# Reading a Nanobody Interface, Mutation by Mutation

The target is a secreted protein or lipoprotein from Actinomycetes, possibly a single domain of it.

Target sequence: MGTRGKTRSSAAACAAALAMLLAACSGSSDADEPKASATPTPTATTPTAAAQPEGAHGVTYRIRNWDEYESDPVVLAYKKAYEGVIASANDKRIYPELRDGYTKKGLRDQLPGIKQAWPDDWSLPSEALAVIESVKTSGSKATVTACVWGESNDYRDAKGTFIDPSITRQWNRRVGTLVKSGNTWKIDARKTKGTCKIEAPS

The binder is a 117-residue nanobody with this starting sequence: QVQLQESGGGLVEAGGSLRLSCLGSGLTSNFYTVGWFRQAPGKEREFVASIRIFFDNENYADSVKGRFTISRDNAKNTVYLQMSSLKPEDTAVYYCAGIQSSGRRVWGQGTQVTVSS

Structure prediction before any mutation:
């Protein structure tokens, strides 16, 4: 259900930073007085953290601990680049988020897995679910360690069935190495490092 | 047709470690998933671990979580199963298996692992 058309329209665009906090406040300015018992809007006692914005192209790398990392430029670059992977696999094209988010080596290493989906219309879920364990930055190099929910990052066929029905209900630990080029961070490598001991998502 | 070849099996004492290898041409380029299954005498074959070649999603049976680690080396066309804290219950023939990019499943011939108490 891609929405698009006229959707840039939320007057709520008013506070990019606060828009996330106002999600709970998108309650009702009321309509007419005569129906005085408008459903009460929950009082926004303290929306603690803004919700993470959706990614481009209808895909999102959903970070469960987003509040801890929402201003970290390494995490933001990592998220955007991986959203480029999902979108490029699903749409059978190389999006700028992928091309520009990876080093030449990193892109060369990633492309076979992306293109693997194209002949038979395999797809990744539009939302990958992750928890960031750590970010370490030293000069022009950085390392992001994240736990990614397996079912949220696995190929399905055109009918929506997993290509490999083996159990994927595990958090996979990924270590991404990034390098800074100019003012941007690019993914140079990613590798696995076992699994994370985190409660399964509901 | 691609052939998968396991190696690294053998006899080991309980608590010990072994590393199994699975080698095959195109294993780290033409496969979606590679994994390990095992079969003890008189039992059905059971899933042990798998890895998605390009996305590195690792999956483990509950009985081996925390003790076994699957990994791959693309330059060597090899997938590994590092086994540690081995128990007699881990005694079985271990098979490498995979799903090619075409969806075709391929099996190796197996390697024996025996864990003595």
């Amino acid at each position: 259900m891609g929405t698009r058309g006229k959707t840039r329209s939320s007057a709520a665009a008013c506070a990019a930073a606060l828009a996330m906090l106002l999600a709970a406040c998108s309650g009702s300015s009321d309509a007419d007085e005569p129906k005085a018992s408008a459903t009460p809007t929950p009082t926004a006692t303290t929306p603690t953290a803004a919700a993470q914005p959706e990614g481009a192209h209808g895909v999102t790398y959903r970070i469960r601990n987003w509040d801890e990392y929402e201003s970290d430029p390494v995490v933001l670059a990592y998220k955007k680049a991986y959203e480029g992977v999902i979108a490029s696999a699903n749409d059978k094209r190389i999006y700028p988020e992928l091309r520009d988010g990876y080093t030449k080596k990193g892109l060369r290493d990633q492309l076979p897995g992306i293109k693997q989906a194209w002949p038979d219309d395999w797809s990744l879920p539009s939302e990958a679910l992750a928890v960031i364990e750590s970010v370490k930055t030293s000069g022009s190099k950085a390392t992001v360690t994240a736990c990614v929910w397996g079912e949220s990052n696995d190929y399905r066929d055109a009918k929506g069935t997993f290509i490999d029905p083996s159990i994927t209900r595990q958090w996979n630990r990924r270590v991404g190495t990034l390098v800074k080029s100019g003012n941007t961070w690019k993914i140079d490598a990613r590798k696995t490092k076992g699994t994370c001991k985190i409660e399964a998502p509901s | 047709q691609v052939q998968l070849q396991e190696s690294g099996g053998g006899l080991v004492e309980a608590g010990g470690s072994l590393r199994l290898s699975c080698l095959g041409s195109g294993l780290t380029s033409n496969f979606y998933t590679v994994g390990w299954f095992r079969q003890a005498p008189g039992k059905e074959r059971e899933f042990v671990a798998s890895i998605r070649i390009f996305f590195d999603n690792e999956n483990y049976a509950d009985s081996v979580k925390g003790r076994f680690t699957i990994s791959r080396d693309n330059a060597k066309n090899t997938v590994y199963l590092q086994m540690s804290s081995l128990k007699p219950e881990d005694t079985a023939v271990y098979y490498c298996a995979g799903i090619q990019s075409s969806g075709r499943r391929v099996w190796g011939q197996g390697t024996q692992v025996t864990v003595s108490s």

The site on the target spans helical residues such as Gly113 and Gln116, strand residues such as Arg174 and Thr192, and loops carrying Trp122, Asp154, Tyr155 and Asp164. Numbering runs sequentially along each chain and follows no antibody scheme. All structures and binding outcomes here are computational estimates, and none has been measured.

Each design is made from the best one so far, called the template, and compared with it. The nanobody's binding loops are CDR1, CDR2 and CDR3.

## Around the target's Asp164

Problem: What happens when threonine 33 to isoleucine in CDR1 is combined with isoleucine 51 to tyrosine in CDR2?

Solution: Predicted binding is reduced, so the starting nanobody remains the template. Thr33 hydrogen-bonds to target Asp164, while isoleucine, lacking a hydroxyl, can only rest against it. Ile51 grazes target Thr192, and Tyr51 finds no lasting partner. The nanobody also shifts, and its Arg52 loses a salt bridge to target Asp154. Either mutation could be responsible.

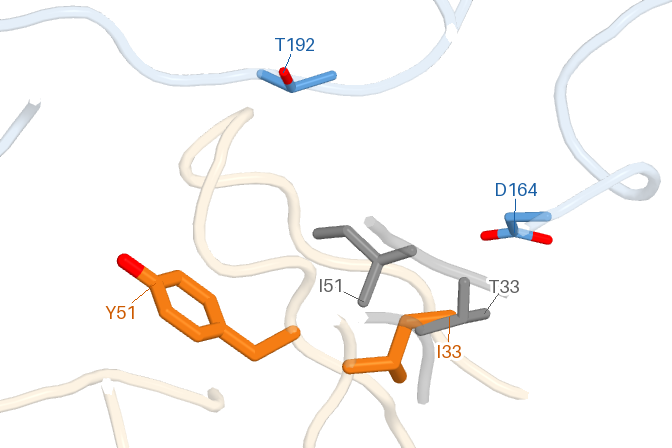
Threonine 33 to isoleucine and isoleucine 51 to tyrosine, with old side chains gray, new ones orange, and target Asp164 and Thr192 blue. Dashes in these pictures mark polar contacts in a single prediction; the text follows the consensus of the predictions, so the two can differ.

Problem: How does threonine 33 to glutamate fare alone?

Solution: It is expected to hurt badly, and the template stays. No reliable binding arrangement emerges. A likely reason is that a hydrogen-bond donor beside target Asp164 gives way to a longer side chain that repels the aspartate.

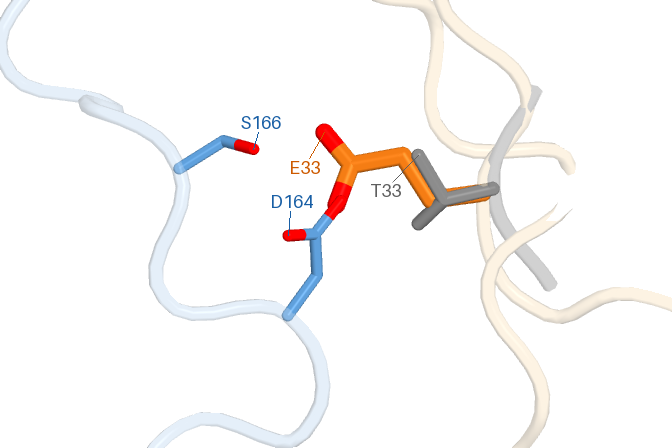
Threonine 33 to glutamate, overlaid on the template's pose beside target Asp164 and Ser166.

Problem: Next door in CDR1, what does tyrosine 32 to asparagine do?

Solution: Predicted affinity is far lower, and Tyr32 is retained. The tyrosine lies against target Gln116, Trp122, Tyr155, Ile163 and Asp164, and hydrogen-bonds to Asp154 and the Tyr155 backbone. The mutant cannot be placed with confidence. Asparagine can form hydrogen bonds, but is probably too short to fill this space and reach those partners.

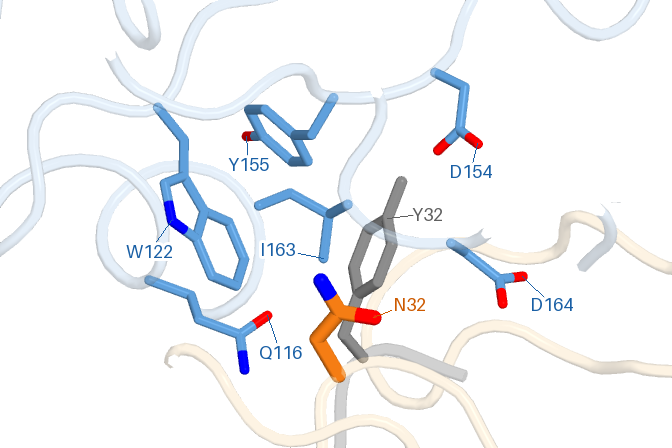
Tyrosine 32 to asparagine among target Gln116, Trp122, Asp154 and Tyr155.

Problem: What follows from isoleucine 99 to valine in CDR3?

Solution: The mutation is predicted to diminish binding and is dropped. Ile99 touches target Asp164, and valine touches Ile163 as well. Elsewhere, however, the binder's Arg52 loses its salt bridge to Asp164 and sits near the like charge of target Arg174. These indirect changes may outweigh the local gain.

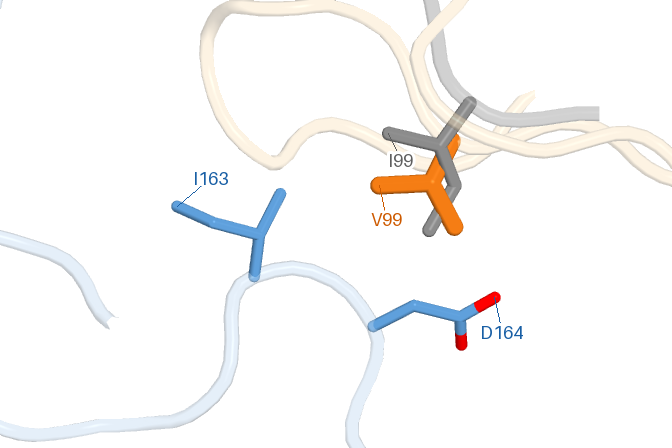
Isoleucine 99 to valine beside target Ile163 and Asp164.

## CDR2 and CDR1 across the site

Problem: Within CDR2, what comes of asparagine 57 to serine together with glutamate 58 to lysine?

Solution: Predicted binding is sharply reduced, and neither is kept. Asn57 hydrogen-bonds to target Asn153 and Arg174, while Glu58 bonds to target Thr192 and the Gly194 backbone. The design has no dependable modelled complex. Shortening one side chain and reversing the other's charge could each disrupt this polar network.

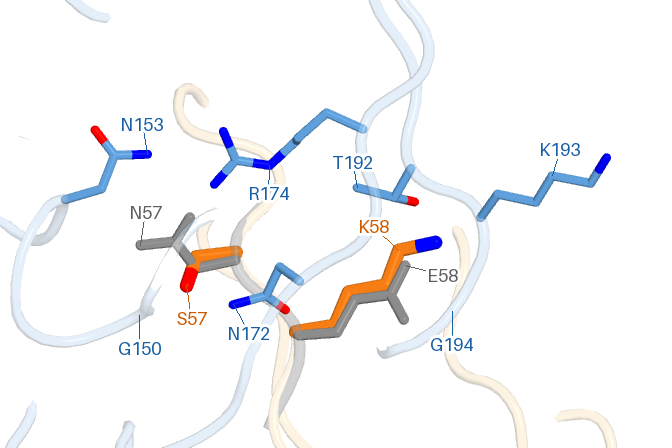
Asparagine 57 to serine and glutamate 58 to lysine, overlaid on the template's pose near target Asn153, Arg174, Thr192 and Gly194.

Problem: What about serine 50 to phenylalanine, at the start of CDR2?

Solution: This is expected to hurt greatly, so serine stays. Ser50 only brushes target Asp164, but light contact need not mean spare room. A phenyl ring may crowd the target loop or the binder's own side chains, although the mutant's placement is too uncertain to tell.

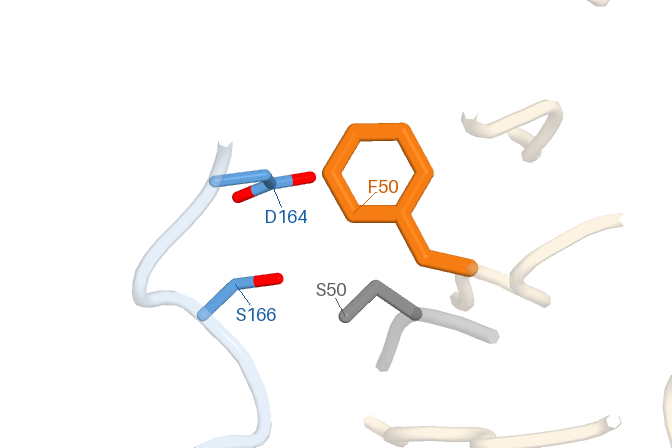
Serine 50 to phenylalanine near target Asp164 and Ser166.

Problem: How does the nanobody respond to tyrosine 32 to tryptophan in CDR1 plus asparagine 59 to arginine in CDR2?

Solution: Its predicted affinity is much lower, and the template stands. No convincing pose is found. Tryptophan is aromatic, but bulkier than Tyr32 and without its hydroxyl. Arginine puts a long, charged chain where Asn59 meets the nonpolar target Ile167. The pairing leaves their separate effects unknown.

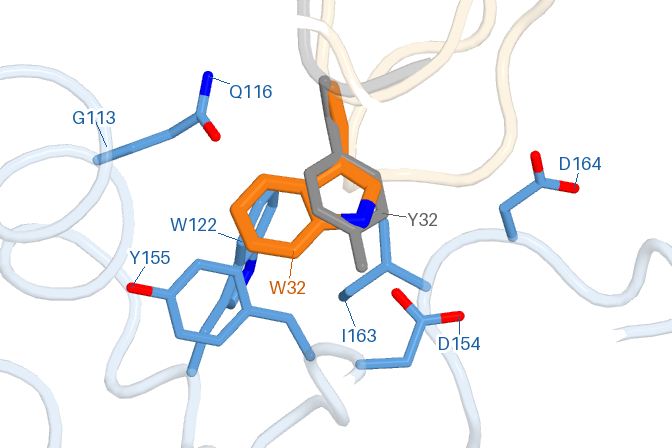
Tyrosine 32 to tryptophan, overlaid on the template's pose among target Gln116, Trp122, Asp154 and Tyr155.

Problem: What is the effect of arginine 52 to histidine in CDR2?

Solution: It is predicted to diminish binding severely and is discarded. Arg52 forms salt bridges with target Asp154 and Asp164, whereas histidine merely leans on target Ile167. Shorter and mostly uncharged at neutral pH, it presumably cannot span and balance these acidic groups.

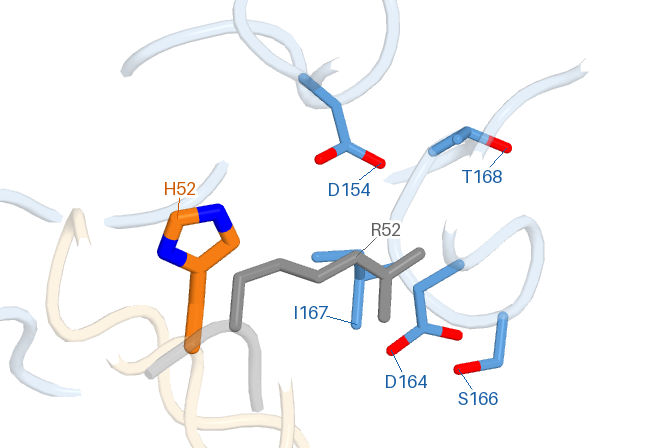
Arginine 52 to histidine with target Asp154, Asp164 and Ile167.

Problem: Back in CDR1, where does threonine 33 to arginine lead?

Solution: Predicted binding is greatly reduced, and the template is unchanged. A positive charge might seem a good replacement for the hydrogen bond to target Asp164, yet no trustworthy complex results. Since glutamate also fares badly here, size and hydrogen-bond geometry probably matter more than charge.

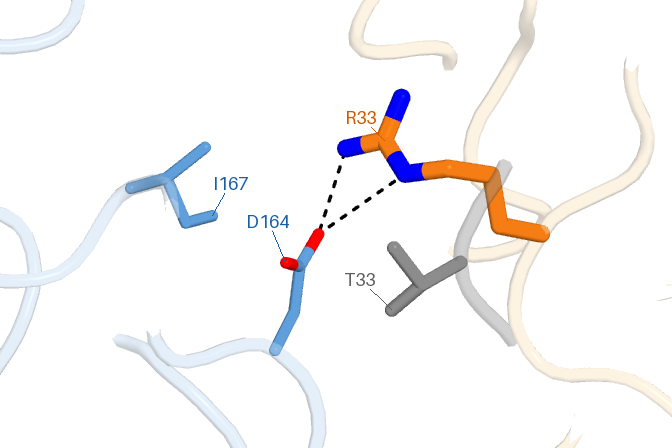
Threonine 33 to arginine near target Asp164 and Ile167.

Problem: What does phenylalanine 54 to threonine do in CDR2?

Solution: Predicted affinity falls steeply, so Phe54 remains. Its ring covers target Pro112 and Gly113, where glycine's lack of a side chain lets a flat group approach the helix. Threonine probably cannot cover that surface, though the design gives no firm pose to inspect.

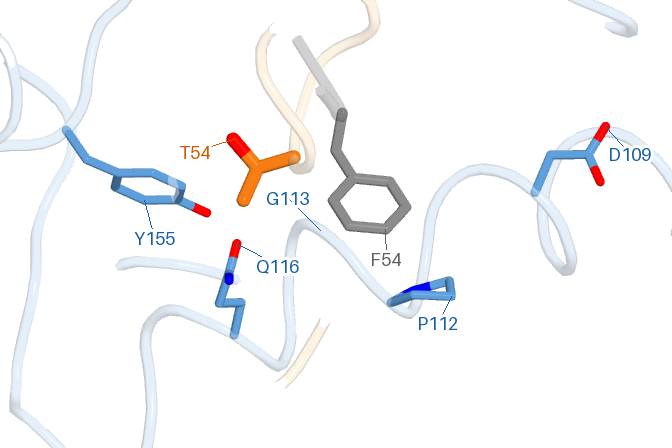
Phenylalanine 54 to threonine beside target Pro112, Gly113 and Gln116.

Problem: Further along CDR2, how do aspartate 56 to isoleucine and asparagine 57 to glutamate fare together?

Solution: The pair is expected to hurt considerably and is left behind. Asp56 rests on target Thr192, while Ile56 only skims Asp109, Arg190 and Lys191. Glu57 trades the asparagine's hydrogen bonds for a salt bridge with target Arg190. CDR1 also loses hydrogen bonds to target Asp164 and the Tyr155 backbone. The new salt bridge apparently cannot repay these losses.

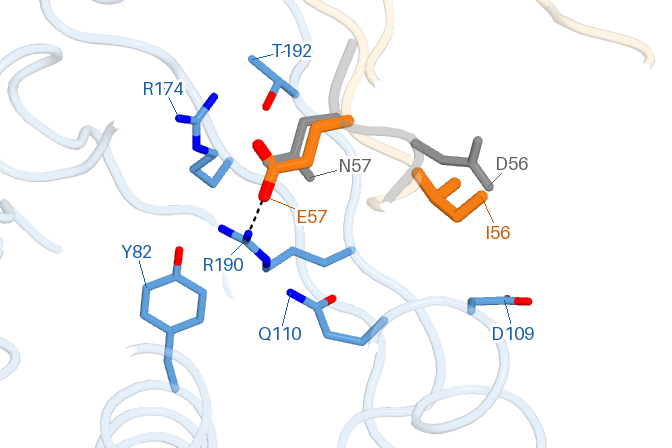
Aspartate 56 to isoleucine and asparagine 57 to glutamate, with the template overlaid on the new pose near target Asp109, Arg174, Arg190 and Thr192.

Problem: What if threonine 33 to arginine in CDR1 comes with aspartate 56 to asparagine in CDR2?

Solution: Predicted binding is again far weaker, and neither is adopted. The contacts of Thr33 with target Asp164 and Asp56 with target Thr192 give way to an unresolved interface. Arginine alone is enough for such a loss, so this design says little about Asn56.

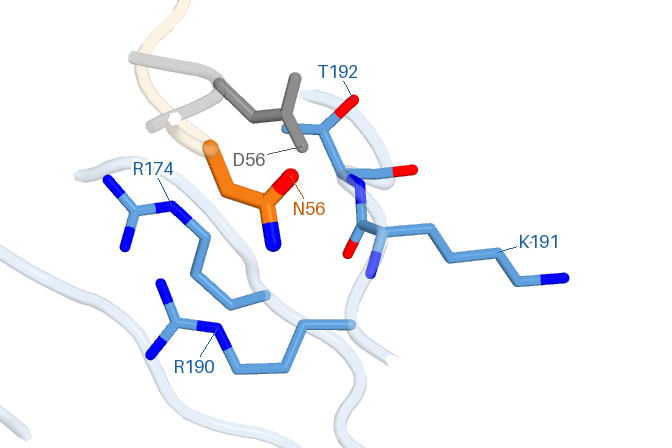
Aspartate 56 to asparagine, overlaid on the template's pose near target Arg174, Arg190, Lys191 and Thr192.

## Around the target's Tyr155

Problem: How does tyrosine 32 to isoleucine in CDR1 turn out?

Solution: Predicted affinity is much lower, and tyrosine stays. The design's position on the target is uncertain. Isoleucine is hydrophobic, but offers neither a flat ring for target Trp122 and Tyr155 nor a hydroxyl for Asp154, suggesting that nonpolar character alone is insufficient.

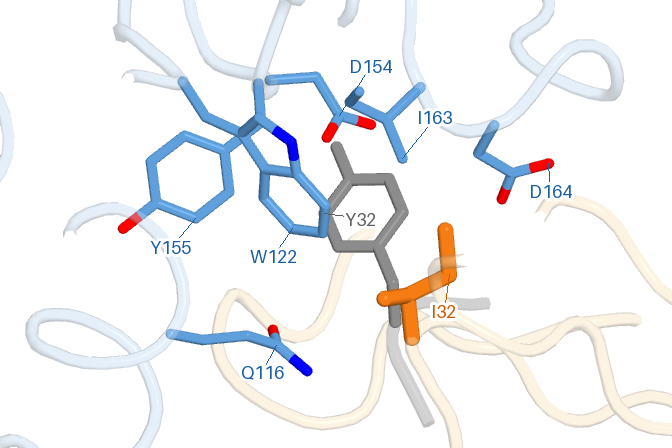
Tyrosine 32 to isoleucine among target Trp122, Asp154, Tyr155 and Ile163.

Problem: What happens with phenylalanine 55 to tryptophan in CDR2?

Solution: Predicted binding is improved, and this design becomes the template. Both rings nestle against target Val85, Gly113, Leu124 and Tyr155, and the larger one may fill this mostly nonpolar patch better. The residue's backbone hydrogen bond moves from target Arg174 to Thr192. The binder's Phe54 gains contact with target Gln116, while its Glu58 and Tyr60 lose packing against target Thr192 and Thr195, respectively.

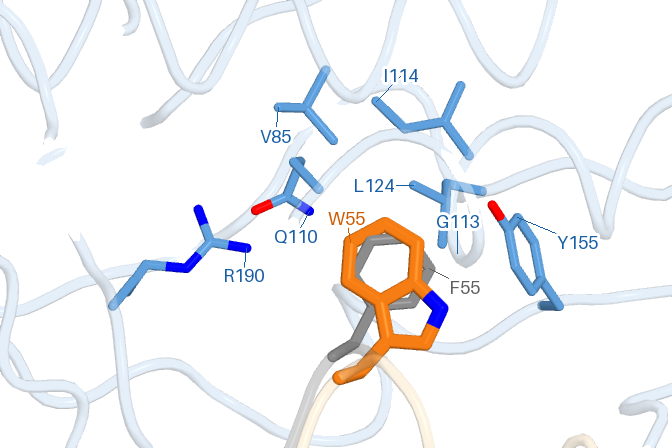
Phenylalanine 55 to tryptophan among target Val85, Gly113, Leu124 and Tyr155.

Problem: With Trp55 in place, what does tyrosine 32 to lysine do in CDR1?

Solution: It is predicted to diminish binding drastically, so the Trp55 template stands. Tyr32 in that template still lies against target Trp122 and Tyr155 and bonds to Asp154. Lysine could in principle pair with the aspartate, but no credible pose appears. As with the other replacements, the missing feature seems to be a suitably sized ring bearing a hydroxyl.

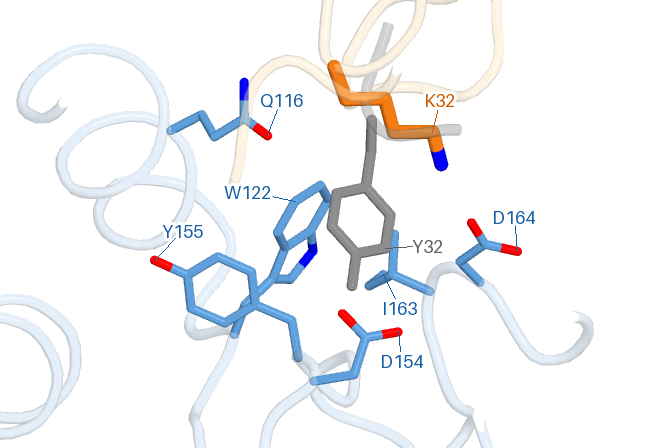
Tyrosine 32 to lysine among target Trp122, Asp154, Tyr155 and Asp164.

## Beside the target's Gln116 and Asp164

Problem: In CDR3, what comes of serine 101 to asparagine with serine 102 to glycine?

Solution: Together they are expected to help, and both join the template. Ser101 hydrogen-bonds to target Gln116, and asparagine keeps that bond while also lying against the glutamine. Ser102 grazes target Asp120, and glycine lightly touches both Asp120 and Trp122. Asparagine's reach or glycine's backbone freedom might improve the fit, but neither is tested alone.

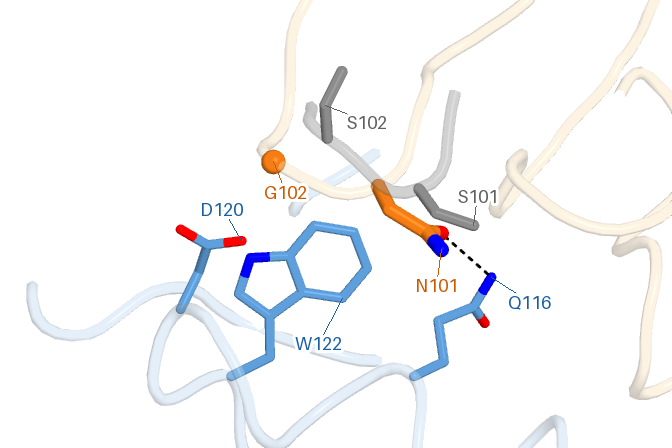
Serine 101 to asparagine and serine 102 to glycine near target Gln116, Asp120 and Trp122.

Problem: What does threonine 33 to serine do in CDR1?

Solution: It is predicted to boost binding and is carried forward. Serine keeps the hydrogen bond to target Asp164 while giving up threonine's packing there. The binder's Arg52 gains hydrogen bonds to target Thr168 and the Ser166 backbone. A backbone bond forms from binder Asp56 to target Thr192, while that from binder Glu58 to target Gln170 disappears. Removing the methyl group while sparing the hydroxyl may let neighbouring residues settle more comfortably.

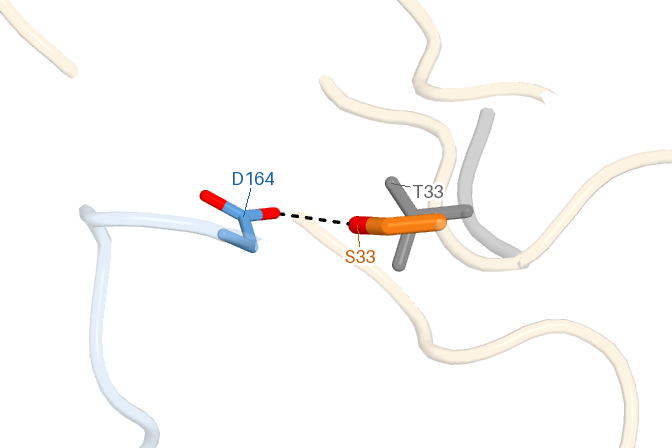
Threonine 33 to serine beside target Asp164.

## The whole interface

The best design combines phenylalanine 55 to tryptophan, serine 101 to asparagine, serine 102 to glycine and threonine 33 to serine. Its predicted binding is greatly improved over the start, and its interface is modelled with confidence.

Final sequence: QVQLQESGGGLVEAGGSLRLSCLGSGLTSNFYSVGWFRQAPGKEREFVASIRIFWDNENYADSVKGRFTISRDNAKNTVYLQMSSLKPEDTAVYYCAGIQNGGRRVWGQGTQVTVSS

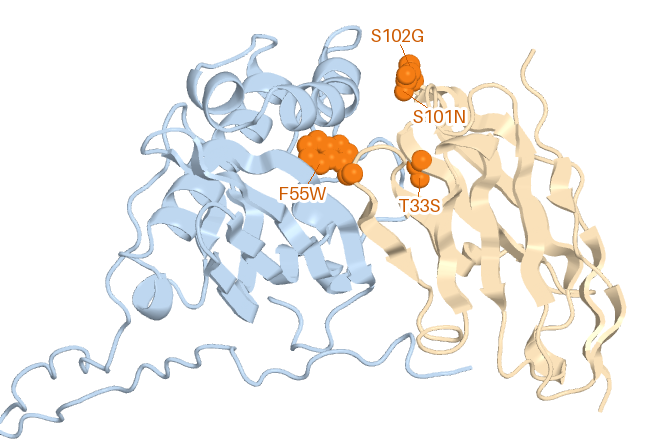
The final complex, with the target pale blue, the binder pale orange and the side chains that differ from the start as orange spheres.

What does this target want from a binder? At its acidic loops, the predictions favor tyrosine at binder position 32, arginine at 52 to bridge target Asp154 and Asp164, and a small hydroxyl side chain at 33, preferably serine. Against the helical surface and adjoining nonpolar patch, they favor aromatic rings, with phenylalanine at 54 and tryptophan at 55.

Around these anchors, the predictions favor keeping the binder's Ser50 and Ile99. They also support retaining the polar Asn57 and Glu58 and introducing Asn101 with Gly102, although that evidence comes only from paired mutations.

They argue against replacing the binder's Tyr32, placing a long charged chain at 33, adding a bulky ring at 50, or shortening 52 or 54. Adding charge brings no predicted gain in these designs, and the favored mutations are modest changes in size that preserve the chemistry already facing the target.